Student: How does a nanobody grip a site made mostly of beta strands, where greasy side chains mingle with polar ones and backbone groups need hydrogen-bond partners? The target is a KTSC domain-containing protein from Candidatus Berkelbacteria.

Target sequence: MEETKQEVGERIRVLASFAPHKILIHFFNWRNRNYRVDTANLFHIEKSNNRSFYHFAVSAAGNDYQIVFNPTTLEWYLRDIVNR

Starting nanobody: QVQLQESGGGLVAAGGSLRLSCAASGNIFGIQTMGWYRQAPGKERELVASITRNGYTNYADSVKGRFTISRDNAKNTVYLAMASLKPEDTAVYYCAAQKAERVDGQWVISLGYDYWGQGTQVTVSS

Tutor: It has to match shape and polarity together. All structures and binding outcomes here come from computed models, not measurements. Numbering runs sequentially along each chain, without an antibody scheme. Each round is compared with the working design, the best so far.

Student: Could S50K/Q106R give the binder a tighter hold?

Tutor: No, the predicted hold is looser. Binder Ser50 normally hydrogen-bonds to target Phe43's backbone, while binder Gln106 rests on target Leu24. The variant has no reliable pose. Long cationic side chains may fit poorly, but either mutation could be responsible.

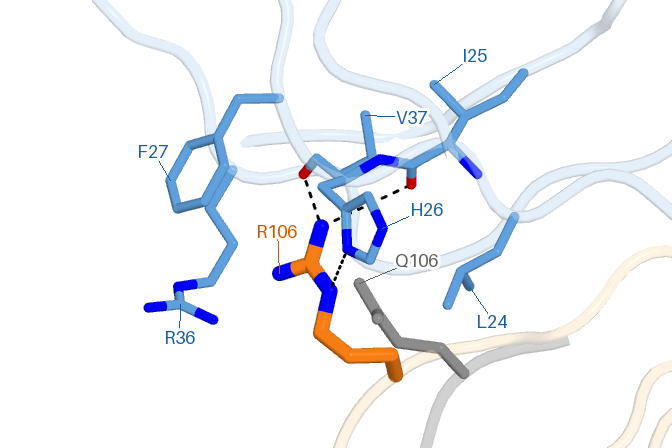
Q106R near target Leu24 and His26, with the old side chain gray, the new one orange and target residues blue. The close-ups each come from a single predicted structure, whose polar contacts are dashed; a bond that most other predictions lack is treated as absent in the text.

Student: Does N58I/L111V give the target a stronger partner?

Tutor: No, a weaker one is predicted, with uncertain placement. In CDR2, Asn58 touches target Phe43 and hydrogen-bonds to His44. In CDR3, Leu111 nestles among target Phe18, His21, Lys22, Ile23, Tyr54 and Phe56. Isoleucine cannot make that side-chain bond, and valine has less reach, so both are suspects.

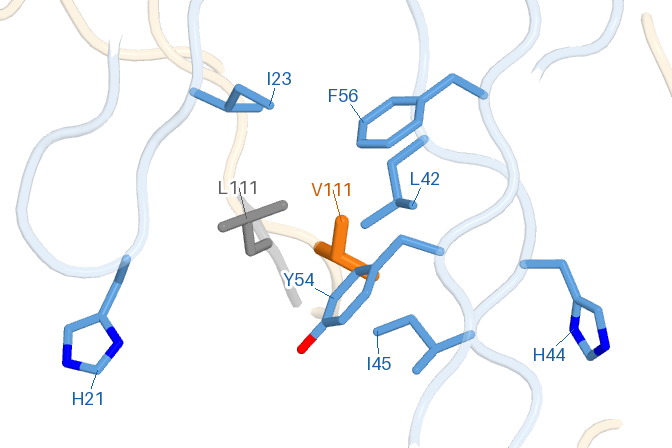
L111V, overlaid on the earlier pose, near target Ile23, Tyr54 and Phe56.

Student: True or false: N54R would outperform the working design.

Tutor: False, they roughly tie in the predictions. CDR2's Asn54 only grazes target Thr39 and Asn41. Arginine forms a salt bridge with target Asp64 but approaches target Arg84, so attraction and repulsion may cancel. Asn54 stays.

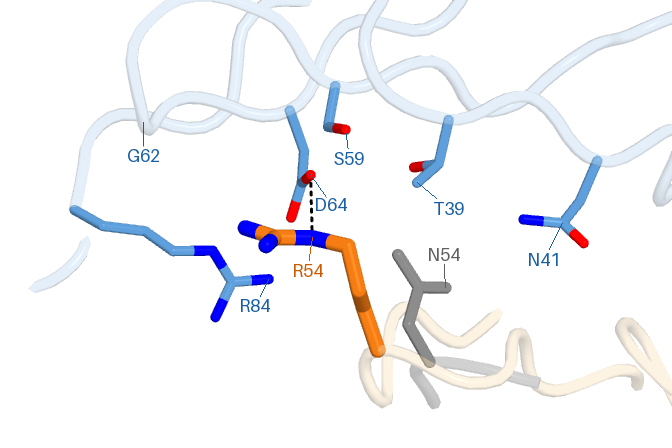
N54R near target Asp64 and Arg84.

Student: Is S110V expected to keep, gain or lose binding?

Tutor: It is likely to lose binding, and its pose is unresolved. CDR3's Ser110 merely brushes target His21, Lys22 and Leu42, so contacts explain little. Branching might disturb the loop.

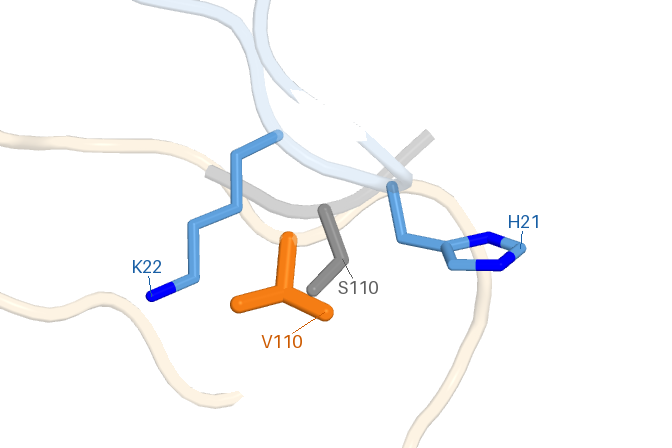
S110V beside target His21 and Lys22.

Student: Before I order I109A/L111V, does it hurt binding?

Tutor: Yes, predicted binding suffers. Binder Ile109 lies against target Ile23, Ala40, Asn41, Leu42 and Phe56. Its backbone pairs with target Ile23, and Leu111's with target His21. No dependable pose emerges; shrinking both side chains plausibly leaves this hydrophobic patch underfilled.

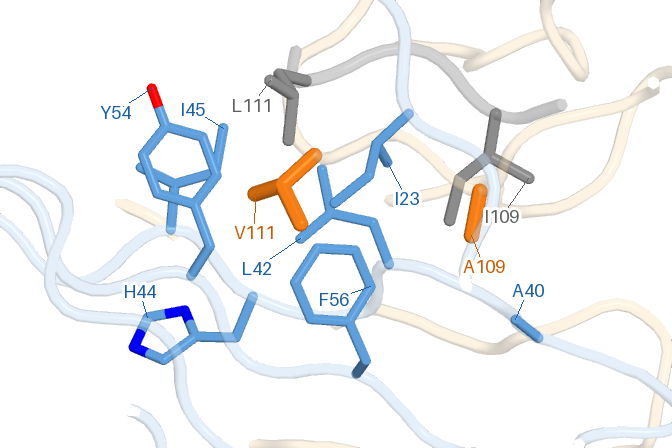
I109A/L111V, overlaid on the earlier pose, near target Ile23, Leu42 and Phe56.

Student: Could Q32F/S110V tighten the hold?

Tutor: No, it loosens in the model, with no clear docking. CDR1's Gln32 barely reaches target Ala40 and Asn41. Since S110V is unfavorable alone, this says little about phenylalanine.

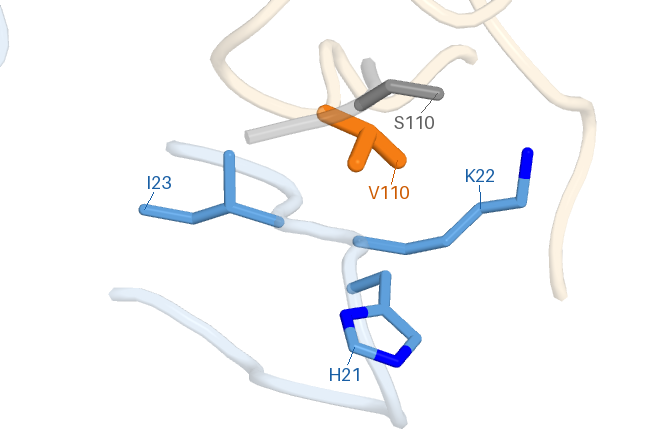
S110V, overlaid on the earlier pose, beside target His21, Lys22 and Ile23.

Student: Does T33N make a stronger partner?

Tutor: No, a weaker one is expected, without a trustworthy pose. CDR1's Thr33 both touches target Leu42 and hydrogen-bonds to its backbone. Asparagine is also polar, but may miss the geometry that threonine's hydroxyl and methyl provide.

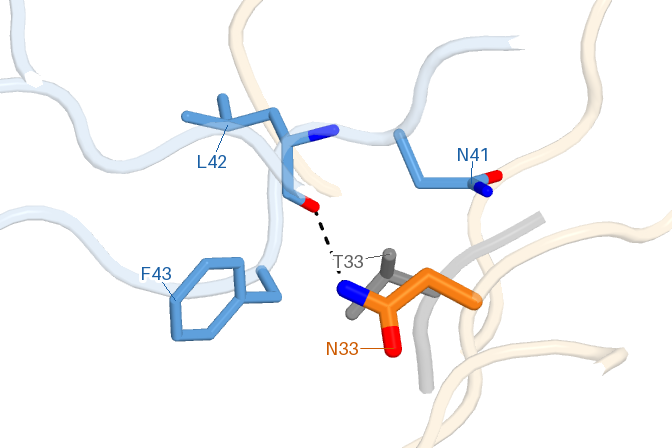
T33N near target Asn41, Leu42 and Phe43.

Student: True or false: L111E would beat the working design.

Tutor: False, it is predicted to underperform, and cannot be placed confidently. Binder Leu111 occupies a largely aromatic pocket, where burying a carboxylate would probably be costly.

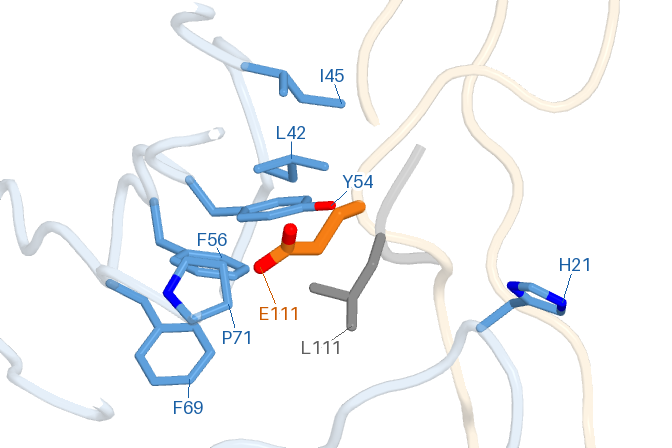
L111E, overlaid on the earlier pose, near target His21, Tyr54 and Phe56.

Student: Should L111I keep, gain or lose binding?

Tutor: A loss is likely, with the pose in doubt. Isoleucine matches leucine's size and greasiness but branches nearer the backbone, suggesting that the pocket selects for shape too.

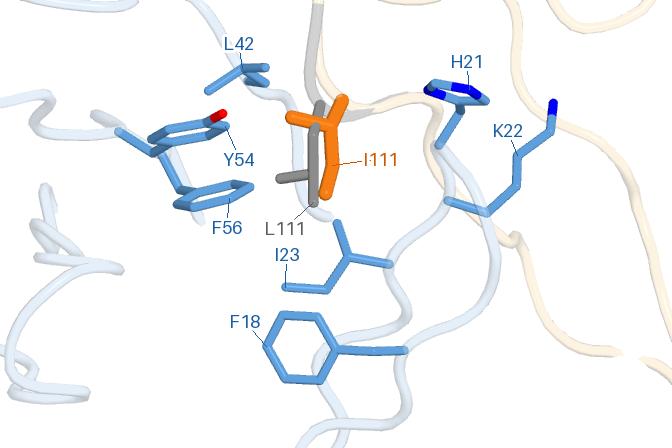
L111I among target Phe18, Ile23, Tyr54 and Phe56.

Student: Would T52F hurt binding?

Tutor: Yes, computed binding suffers, and no convincing pose appears. CDR2's Thr52 sits against target Asn41 and Phe43, perhaps too closely to accommodate a ring.

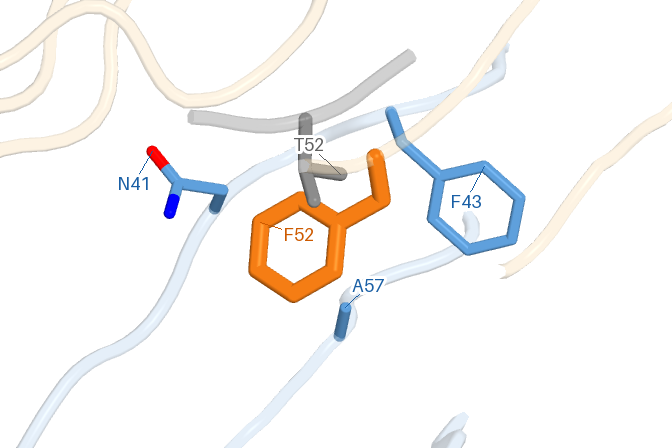
T52F near target Asn41, Phe43 and Ala57.

Student: Could L111V alone give a tighter hold?

Tutor: No, a looser one is predicted, again without a settled pose. Shorter, beta-branched valine probably cannot reproduce leucine's fit against target Phe18, Tyr54 and Phe56. It could account for both earlier losses involving it, leaving N58I and I109A unjudged.

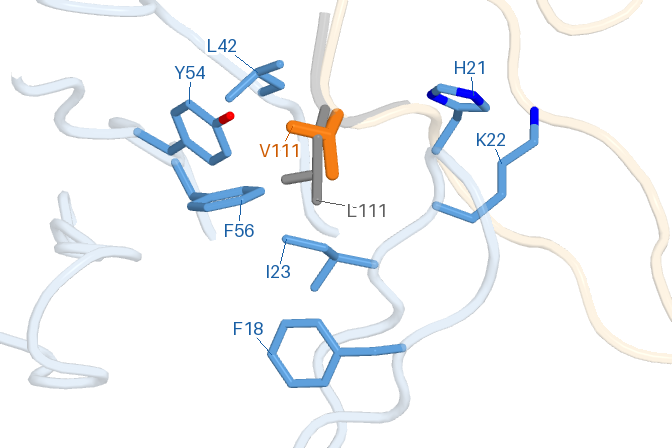
L111V among target Phe18, Ile23, Tyr54 and Phe56.

Student: Does Q106N/L111W offer the target a stronger partner?

Tutor: No, the prediction is a weaker one, of uncertain orientation. Tryptophan may overfill binder Leu111's pocket, and asparagine may fall short of target Leu24, which Gln106 reaches. Their effects cannot be separated.

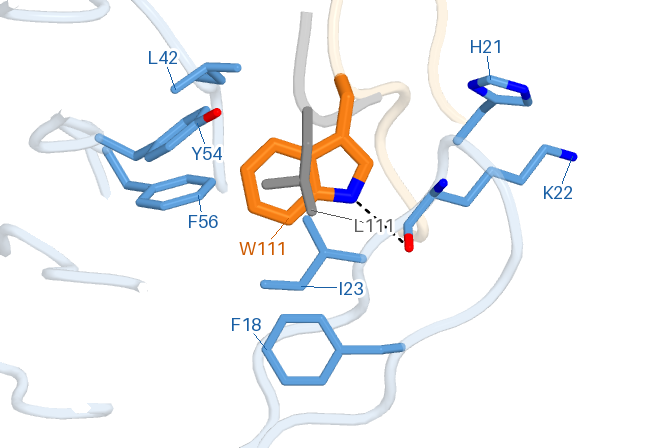
L111W among target Phe18, His21, Tyr54 and Phe56.

Student: True or false: N58H would outperform the working design.

Tutor: True, it is predicted to bind better. Histidine keeps the contacts with target Phe43 and His44, though the hydrogen bond to His44 disappears. Meanwhile, binder Tyr56 gains contact with target Gln66, and binder Thr52 leaves Phe43. A ring may suit these aromatic neighbors better than an amide. N58H joins the working design.

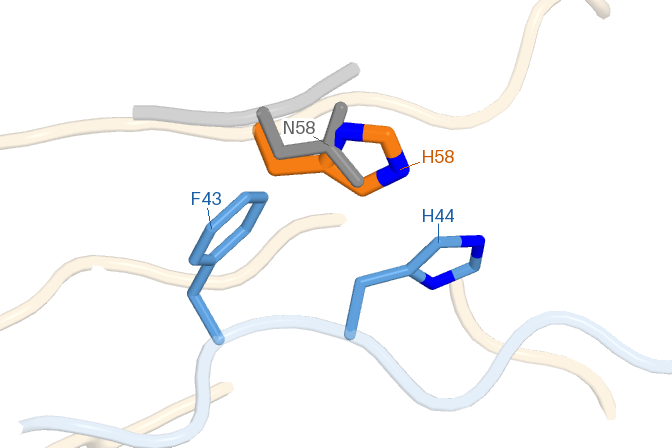
N58H beside target Phe43 and His44.

Student: Is D114I expected to keep, gain or lose binding?

Tutor: It is likely to lose binding, and lacks a reliable pose. CDR3's Asp114 only skims target Lys22, but its negative charge may still help beside that lysine.

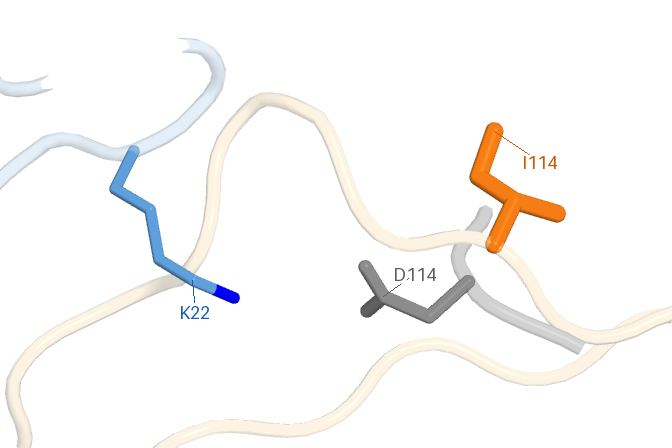
D114I, overlaid on the earlier pose, near target Lys22.

Student: Before I order Y56A/L111Q, does it hurt?

Tutor: Yes, predicted binding suffers badly, with no credible pose. Binder Tyr56 now leans on target Phe43 and Gln66, hydrogen-bonding to the latter. Alanine removes that ring, while glutamine brings polarity to Leu111's greasy pocket. Both could contribute.

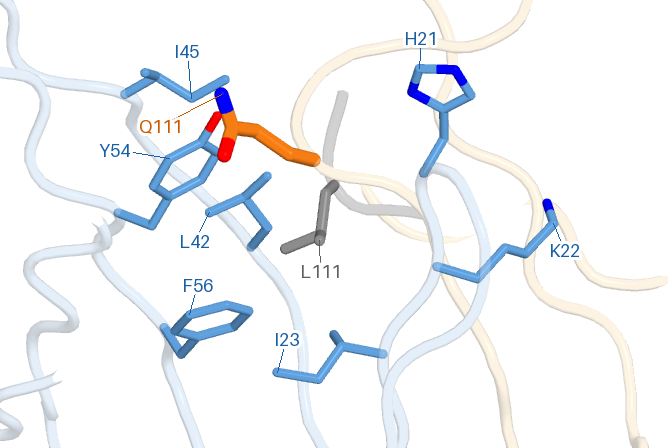
L111Q, overlaid on the earlier pose, near target Ile23, Tyr54 and Phe56.

Student: Could N54Y/Y56F give a tighter hold?

Tutor: Yes, the modelled hold is tighter. Binder Asn54 has no steady contact, whereas tyrosine there settles on target Thr39 and Asn41. Phenylalanine at binder position 56 gives up the hydrogen bond but touches target Phe43, Ala57 and Gln66. Binder Gln32 and the backbone of binder Arg53 also gain hydrogen bonds to target Asn41. Broader packing may explain the gain, though neither mutation earns sole credit. Both are carried forward.

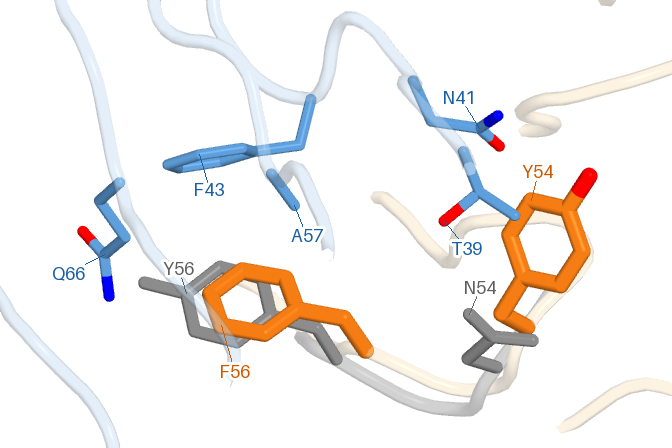
N54Y/Y56F near target Thr39, Asn41, Phe43, Ala57 and Gln66.

Student: Does V108Y give the target a stronger partner?

Tutor: Yes, a stronger one is predicted. CDR3's Val108 touches target Lys22 and Leu24; tyrosine retains these and extends across Ser17, Phe18, Ala19 and Ile23. Binder Glu101 also comes against target Lys22. The ring seems to cover surface that valine leaves unused, and it is kept.

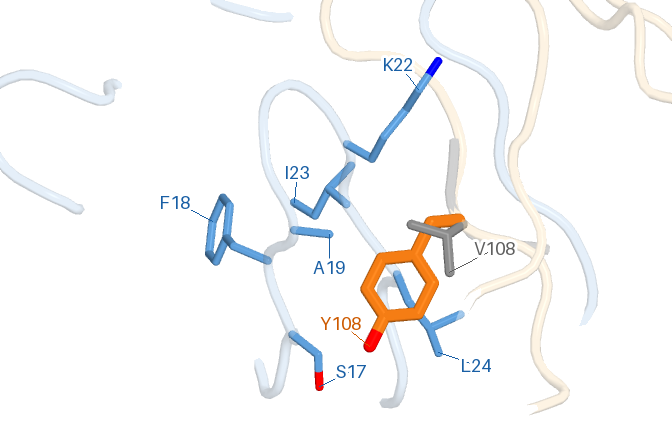
V108Y against target Ser17, Phe18, Ala19, Lys22, Ile23 and Leu24.

Student: Which design is best overall?

Tutor: The one carrying N54Y/Y56F/N58H/V108Y. Its predicted binding is far better than the starting nanobody's, and its interface is modelled with confidence.

Final sequence: QVQLQESGGGLVAAGGSLRLSCAASGNIFGIQTMGWYRQAPGKERELVASITRYGFTHYADSVKGRFTISRDNAKNTVYLAMASLKPEDTAVYYCAAQKAERVDGQWYISLGYDYWGQGTQVTVSS

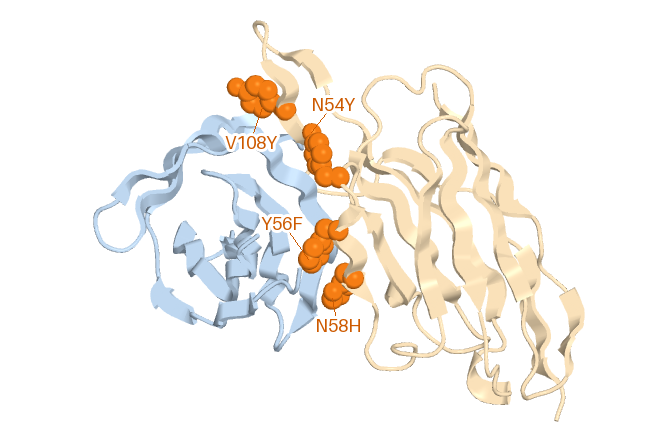
The final complex, with the target pale blue, the binder pale orange and side chains that differ from the start as orange spheres.

Student: So what does this target want from a binder?

Tutor: The predictions favor a CDR3 that pairs its backbone with target His21 and Ile23, anchored by hydrophobic Ile109 and Leu111. Leucine looks particular at 111, since valine, isoleucine and glutamate each fare worse alone. Binder Ser110 and Asp114 are worth keeping, the latter forming a salt bridge with target Lys22 in the final model.

Along target Asn41 to Phe43, they favor small hydroxyl-bearing side chains: binder Thr33, Ser50 and Thr52, although Ser50 is never changed alone. Around these core contacts, they favor rings: binder Tyr108 over target Ser17 to Leu24, His58 against target Phe43 and His44, and binder Tyr54 and Phe56 as a pair.

They argue against charge or altered branching at binder position 111, bulk at 52, asparagine at 33, valine at 110, and counting on a new salt bridge when a like charge sits nearby.